# Nanobody substitutions at the interface with a Hoylesella shahii bifunctional nuclease

The target is a bifunctional nuclease from Hoylesella shahii, possibly a single domain of it.

Target sequence: MKSKIRLVFNNVAEIVGEERLGLLSLTDEEQTMELLIPCEREIKEQLTLRLKSRTVTSTLLPEVLWQMVLANTDANFEIIIDDIVDSQYRVLLYNTLTLQPTKLRASDAVLLSIIGNIPIYVETSLMARQATPFKKNSMGASLPINVLDDKLIEEALAKAIKHENYELASRINEEIKRRKDKLK

Starting nanobody, numbered sequentially rather than by an antibody scheme: QLQLQESGPGLVKPSETLSLTCTVSGGSVGDGGYIWGWIRQPPGKGLEWIGDINESGIANYNPSLENRVTISVDTSKNQFSLKLSSVTAADTAVYYCARLGRLFGDFPIVLVRGQGTLVTVSS

This is the structural model for those sequences.
């Protein structure tokens, strides 16, 4: 088994002016590193609802389906984030008895992890590449450029140029070129 | 757990000043490393950043509003406030106070927000 790091859900955040996306914050258990995961607005809302109250959500479809799974097996489940494919995290849900993986979106995996109290992990080398220092007293957040969608990456480039952050602008341009070259 | 609560009048006459206060509990506005701010959502539209302020009183404002907006912080009361002058019907919105962050040092993101308060600008 490849080495892995246990993650803990920290928060769900909103990007002002970008209604399509939220940001999921996961940290290591020591709260020294943070992995930010873009998520759809719908999942942001579903997570926020469960953070306020778990009683209100107990009869919603995800909770009901999960309870049906639990009623029909003694299996334990784990979630692992192990790759980036096409600018999205690849996430696998494992049944620890069968060892058969099921692919799912990173945002859905975080929601399911909260609903089912399922441990969620990241492959160690991926965490090293994607995570940034977690600073409880920091005004900043850092999201790796390689997981920005096409609209947000263009907005990030425009802002980097406007503020004369040419090092950041250059890194953003490299990712844009990589995406265009991949399409060829 | 950090909580933020907006307070202030829900109805403001055109040309007057909208004034809101945010009371923070479960944390301190005086702690360094955080920014505190105001966002709003006009009916049927997305979130708009109004401005923010740090514990030392250094503020940043949305350029489209900067001539009319003042944000202040009172660390002794654990509060920060918004004043928006010369309001019109276009300023009708749900106003939220929030702890904000910046993505890439520039994009405002909402880390924690209050419940929101509707402010209507009407004669």
């Amino acid at each position: 088994m490849k080495s892995k790091i246990r993650l803990v859900f920290n928060n769900v955040a909103e990007i002002v002016g970008e209604e399509r996306l939220g940001l999921l914050s996961l940290t290591d258990e020591e709260q020294t590193m943070e992995l930010l995961i873009p998520c759809e607005r719908e999942i942001k809302e579903q997570l926020t609802l469960r953070l306020k109250s778990r009683t209100v959500t107990s009869t919603l479809l995800p909770e009901v389906l999960w309870q049906m799974v639990l009623a029909n097996t003694d299996a334990n489940f784990e979630i692992i984030i192990d790759d980036i494919v096409d600018s999205q995290y690849r996430v696998l849900l494992y049944n620890t008895l069968t060892l058969q993986p099921t692919k799912l979106r990173a945002s859905d995996a975080v929601l399911l992890s909260i609903i089912g109290n399922i441990p969620i992990y990241v492959e160690t080398s991926l965490m090293a590449r994607q995570a940034t220092p977690f600073k409880k007293n920091s005004m900043g957040a850092s999201l790796p450029i390689n997981v920005l969608d096409d609209k947000l990456i263009e907005e990030a480039l425009a802002k980097a140029i406007k503020h004369e952050n040419y090092e950041l602008a250059s890194r953003i341009n490299e990712e844009i070129k990589r995406r265009k070259d991949k399409l060829k | 757990q950090l909580q933020l609560q907006e307070s202030g009048p829900g109805l403001v006459k055109p040309s007057e000043t909208l004034s809101l206060t945010c009371t923070v509990s479960g944390g301190s506005v005086g702690d360094g490393g955080y920014i505190w701010g105001w966002i709003r959502q006009p009916p049927g539209k997305g979130l708009e950043w109004i401005g923010d302020i740090n514990e030392s009183g250094i503020a940043n404002y949305n350029p489209s509003l900067e001539n009319r907006v003042t944000i202040s912080v009172d660390t002794s009361k654990n509060q920060f406030s918004l004043k928006l002058s010369s309001v019109t019907a276009a300023d009708t919105a749900v106003y939220y106070c929030a702890r904000l962050g910046r993505l890439f040092g520039d994009f405002p993101i909402v880390l924690v927000r209050g419940q929101g308060t509707l402010v209507t600008v009407s004669s």

Every structure and binding outcome described here comes from computation rather than experiment.

## CDR3 against the target's strands and the loop around L143

Step 1 makes the substitution I109W in the binder's CDR3, and its predicted effect on binding is strongly unfavorable. In the starting design, I109 rests against the target's strand residues I15 and L23. The variant cannot be placed reliably, so its contacts are unknown, but the rigid indole is plausibly too large for this hydrophobic patch. The starting sequence remains the working design.

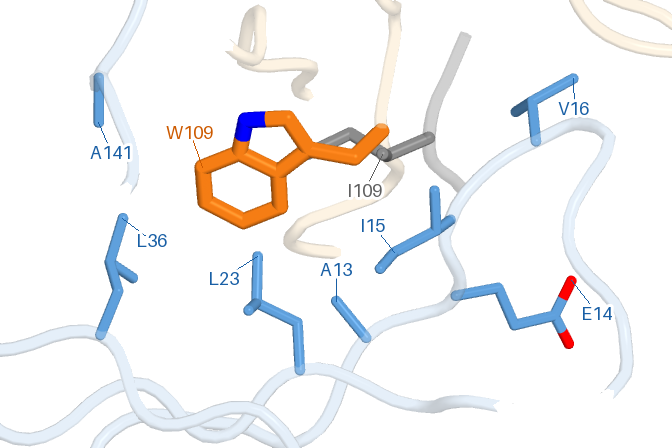
I109W near target I15 and L23, with the old side chain in gray, the new one in orange and target residues in blue. Here and below, any dashes link polar atoms that lie close in one sampled model; the text follows the consensus of the predictions, so the two can differ.

Modelling L103M, also in CDR3, suggests poorer binding in step 2. Binder L103 lies against S142 and L143 in a target loop, whereas the methionine variant has no dependable pose. Both side chains are hydrophobic, so leucine's branched shape may be what suits this site. Leucine stays.

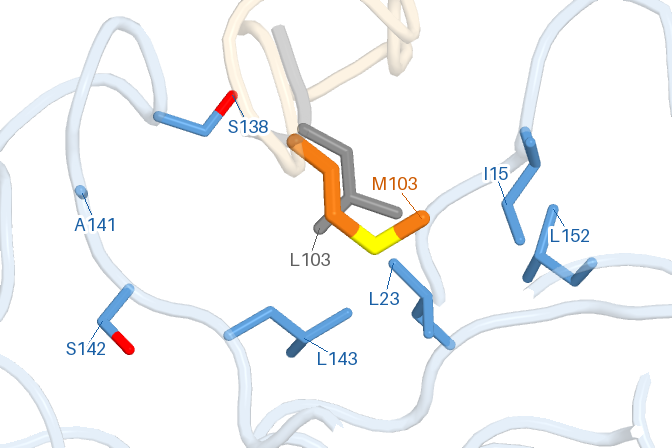
L103M beside target A141, S142 and L143.

Step 3 alters the binder by I109E, and its predicted grip loosens greatly. No trustworthy pose emerges, but a carboxylate facing target I15 and L23 would probably shed water without finding a compensating partner. The substitution is dropped.

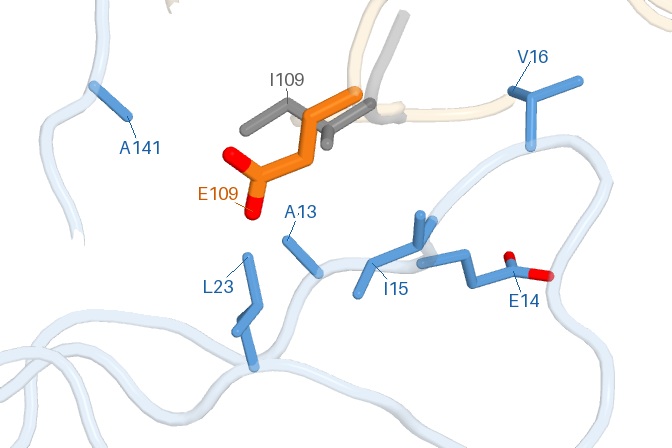
I109E, laid onto the earlier design's pose, near target I15 and L23.

In step 4, the computed effect of L103F together with F104Y is strongly unfavorable. Binder L103 contacts target S142 and L143, while F104 sits among target L143, L148, A156 and L168. The variant's placement is uncertain. Extra bulk at 103 or a hydroxyl in the nonpolar surroundings of 104 could be responsible, and neither change is kept.

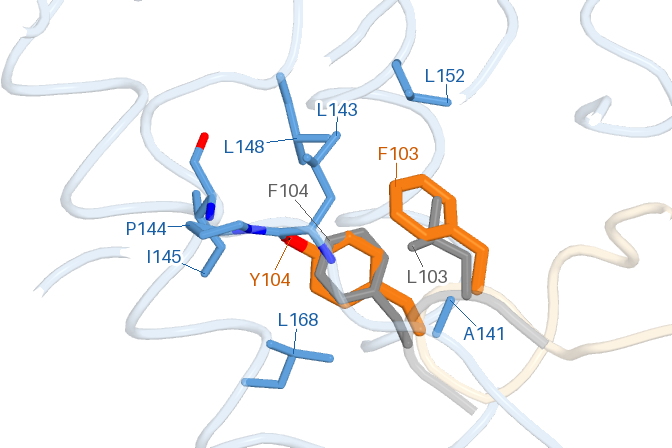
L103F and F104Y among target L143, L148, L152 and L168.

Evaluating I109N in step 5 suggests much poorer binding. Asparagine is close to isoleucine in size and carries no charge, so the likely problem is a polar amide replacing hydrocarbon against target I15 and L23. There is no reliable pose to confirm this, and I109 stays.

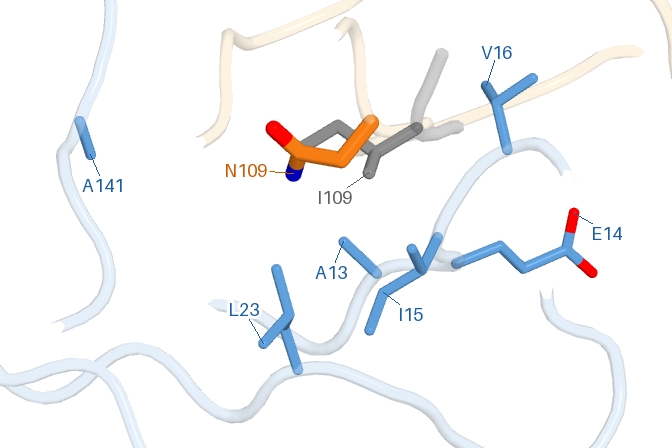
I109N near target I15, V16 and L23.

Step 6 introduces V110F in CDR3, and the modelled grip loosens. Binder V110 pairs its backbone with that of target E14 and also rests against that residue. Valine favors extended strand geometry, which a larger ring may support less well here, although the variant's position is unresolved. The working design is still the starting sequence.

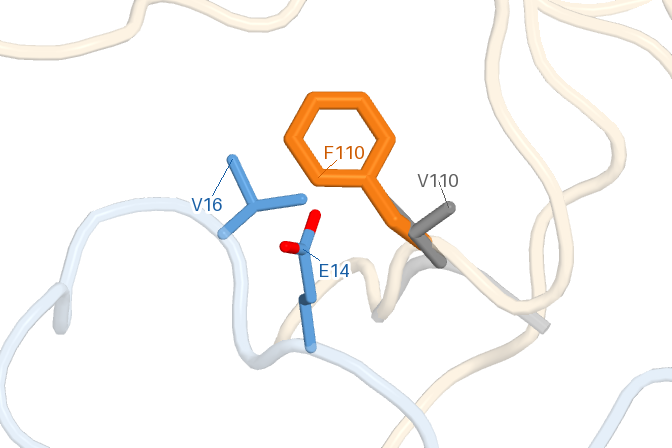
V110F beside target E14 and V16.

## CDR3 at the helical face and the strand edge

In step 7, the predicted effect of D106F in CDR3 is strongly favorable. Binder D106 lies against the target's helical residues K159 and H163 and forms a hydrogen bond with H163. F106 gives up that bond, keeps both neighbors and also reaches target A160 and L168. Covering this largely nonpolar surface appears to be worth more than the polar interaction. D106F enters the working design.

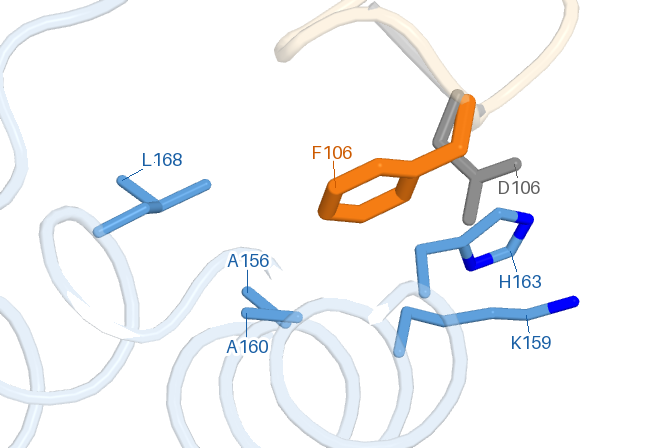
D106F against target K159, A160, H163 and L168.

Modelling L111A, near the end of CDR3, suggests essentially unchanged binding in step 8. The backbone hydrogen bond from L111 to target N11 gives way to contact between A111 and target A13. Elsewhere, binder I39 meets target V16 and binder F107 meets target L152. These changes may offset one another, and L111 is retained.

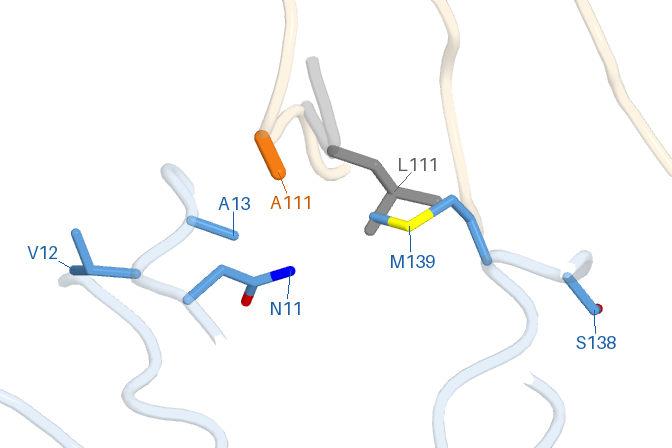
L111A near target N11, V12 and A13.

Step 9 alters the binder by F104V and I109F, and its predicted grip loosens greatly. F104 touches target L143, L148 and L168 in the working design, but valine reaches only L148. F109 keeps isoleucine's contacts with target I15 and L23 but not with E14, and binder L111 loses its bond to target N11. New contacts elsewhere, including a backbone hydrogen bond from binder G46 to target E19, do not appear to compensate. An underfilled site at 104 is a reasonable explanation, but the ring at 109 may share the blame. Both are discarded.

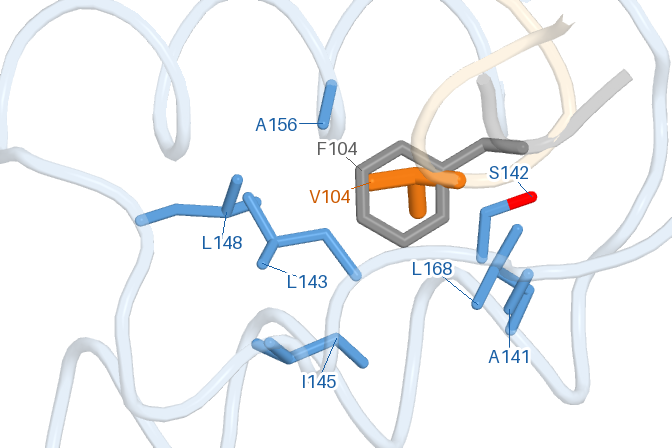
F104V among target L143, L148 and L168.

## CDR1 and CDR3 along the loop around M139

In step 10, the computed effect of G33R in CDR1 together with F104R in CDR3 is strongly unfavorable. R33 preserves glycine's backbone pairing with target M139. R104 trades phenylalanine's packing against target L143, L148 and L168 for contact with I145 and hydrogen bonds to A141, S142 and L143, and it approaches the like-charged target R171. Lost hydrophobic packing and charge repulsion probably outweigh the new bonds, although F104R is not tested alone. Neither substitution is kept.

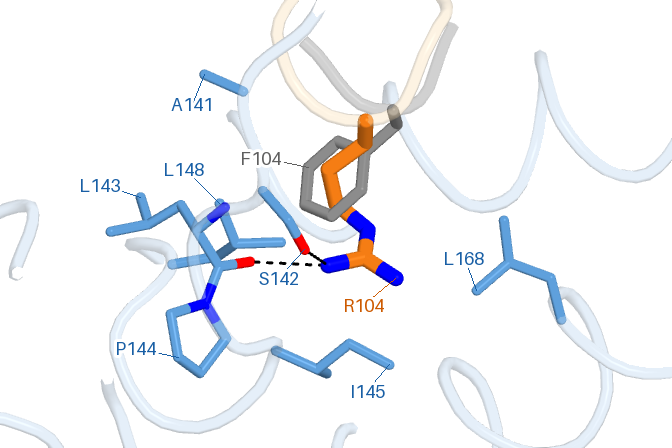
F104R near target A141, S142, L143 and I145.

Evaluating Y34S in CDR1 suggests about the same binding in step 11. Tyrosine leans on target N137, whereas serine makes no lasting contact. Binder G33 also loses its backbone bond to target M139, but binder R99 engages target N137 and binder F104 reaches target A156. Other residues thus seem able to compensate for the ring. Y34 stays.

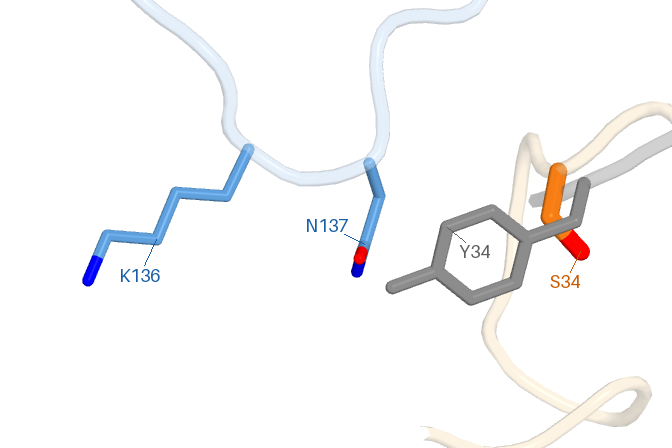
Y34S beside target K136 and N137.

Step 12 introduces G101Q in CDR3, and the modelled grip tightens. Glycine only grazes target M139. Glutamine lies along target M139 and G140 and forms a hydrogen bond with the backbone of S138, so it probably fills unused space while satisfying a polar group on the loop. Meanwhile, binder F107 gains contact with target L152 and binder L103 loses contact with target L23. G101Q joins D106F in the working design.

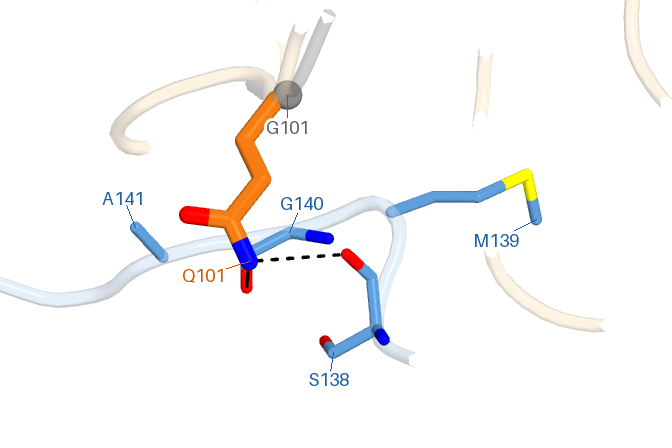
G101Q along target S138, M139 and G140.

## The strand, loop and helical contacts

In step 13, the predicted effect of I109R is strongly unfavorable. Arginine keeps contact with target I15, exchanges L23 for A13 and forms a salt bridge with target E34. Binder L103 also loses target L143, and binder L111 loses its bond to target N11. The salt bridge apparently cannot repay the disturbed packing, consistent with the other polar residues tried at 109. The substitution is rejected.

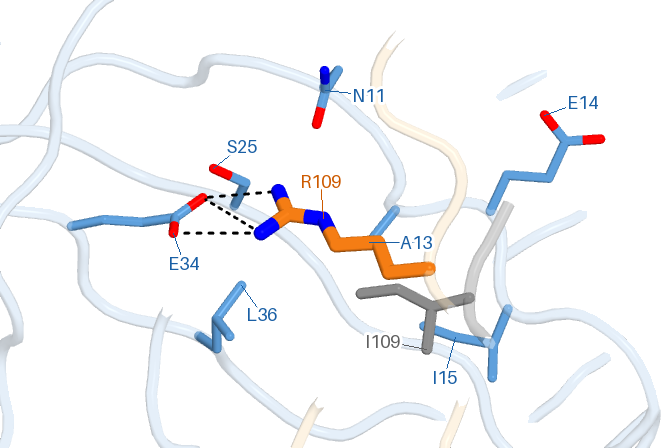
I109R near target A13, I15 and E34.

Modelling G33Y with Q101T in step 14 suggests little change in binding. Y33 replaces glycine's backbone bond, here to target S138, with packing against target K135 and N137. T101 gives up glutamine's contacts with target S138, M139 and G140 and bonds to the backbone of A141, while binder framework residue W49 meets target V16. A gain at one position could mask a loss at the other. Neither is carried forward.

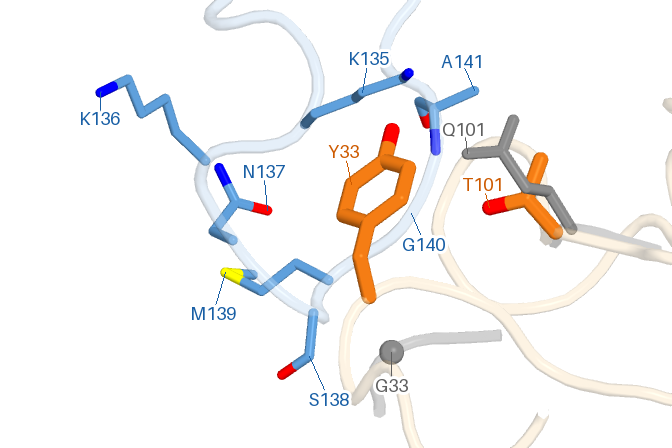
G33Y and Q101T along the target segment from K135 to A141.

Step 15 alters the binder by F106E, and its predicted grip loosens greatly. Glutamate touches target H163 and forms a hydrogen bond with it, but loses the ring's contacts with K159, A160 and L168. As with aspartate, an acidic group seems a poor substitute for broad nonpolar coverage of this helical face. F106 stays.

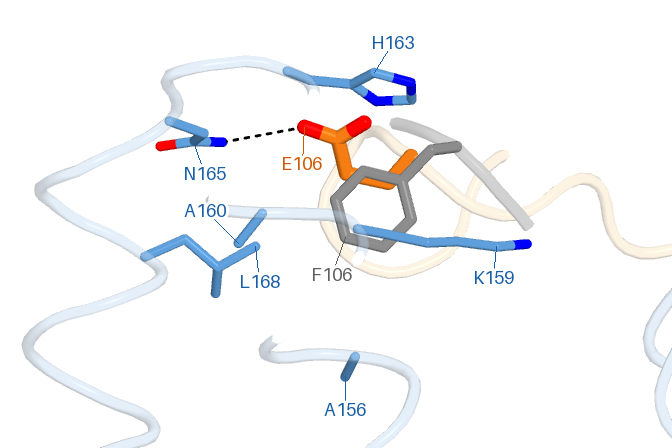
F106E against target K159, A160, H163 and L168.

In step 16, the computed effect of G33S is roughly neutral. Glycine's backbone bond to target S138 disappears, and serine only brushes target K135, N137 and S138, while binder Y34 gains contact with K135. That backbone bond therefore appears dispensable or easily offset. G33 is retained.

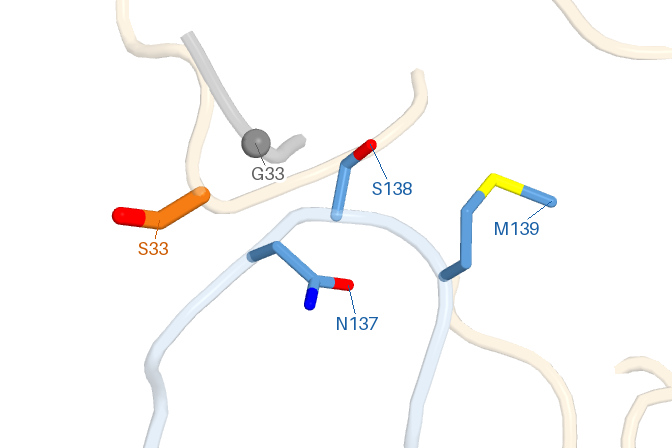
G33S near target N137, S138 and M139.

Evaluating G32P in CDR1 together with I109M in CDR3 suggests better binding in step 17. Proline, like glycine, only skims target N137, and methionine touches the same target I15 and L23 as isoleucine. Binder L103 gains target L23 and binder F104 gains target S142, while binder V110 stops packing against target E14. These shifts do not clearly explain the result. Proline may stiffen CDR1, or flexible, nonpolar methionine may fit the strand patch better, but neither can be credited separately. Both enter the working design.

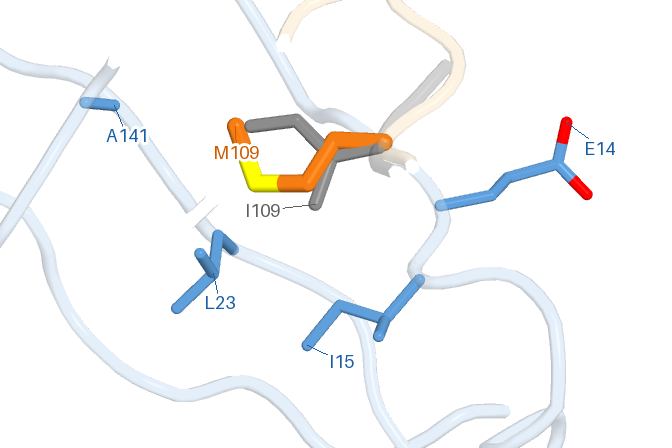
I109M beside target I15 and L23.

Step 18 introduces R102Y in CDR3, and the modelled grip stays about as it was. Both residues form backbone-to-backbone hydrogen bonds with target M139 and A141, which suggests that this position contributes mainly through its main chain. R102 is retained.

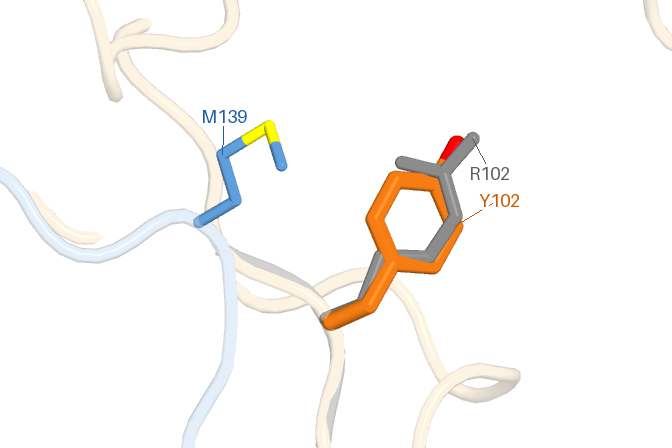
R102Y beside target M139.

## The interface as a whole

The best-ranked design in the series carries G32P, G101Q, D106F and I109M. It is predicted to bind far better than the starting nanobody, and its interface is modelled with confidence.

Final sequence: QLQLQESGPGLVKPSETLSLTCTVSGGSVGDPGYIWGWIRQPPGKGLEWIGDINESGIANYNPSLENRVTISVDTSKNQFSLKLSSVTAADTAVYYCARLQRLFGFFPMVLVRGQGTLVTVSS

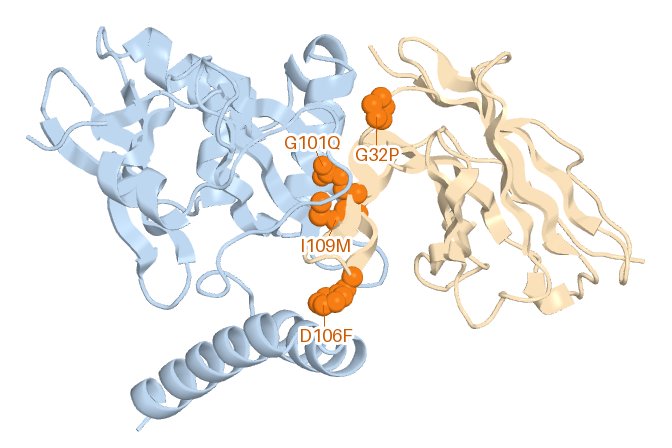
The final complex, with the target in pale blue, the binder in pale orange and side chains that differ from the start as orange spheres.

The predictions favor a CDR3 that combines hydrophobic packing with backbone pairing. On the helical face, they prefer phenylalanine to an acidic residue at binder position 106, covering target K159, A160, H163 and L168, with binder F107 alongside. Around target L143 and L148, they favor keeping binder L103 and F104, although every change at 104 comes paired with another. Against target I15 and L23, position 109 is best served by a medium-sized, nonaromatic hydrophobic residue: isoleucine, or methionine when accompanied by P32.

Polar interactions in the preferred model largely involve the main chain. Glutamine is favored over glycine at binder position 101, where it reaches the backbone of target S138. Binder R102 pairs with target M139 and A141, while binder P108 and V110 pair with target V16 and E14, respectively. Binder positions 33, 34, 102 and 111 tolerate the single substitutions tried.

The predictions argue against charge at 106 or 109, asparagine or tryptophan at 109, methionine at 103 and phenylalanine at 110. At this target's hydrophobic patches, they favor keeping nonpolar packing even when a hydrogen bond or salt bridge is available in exchange.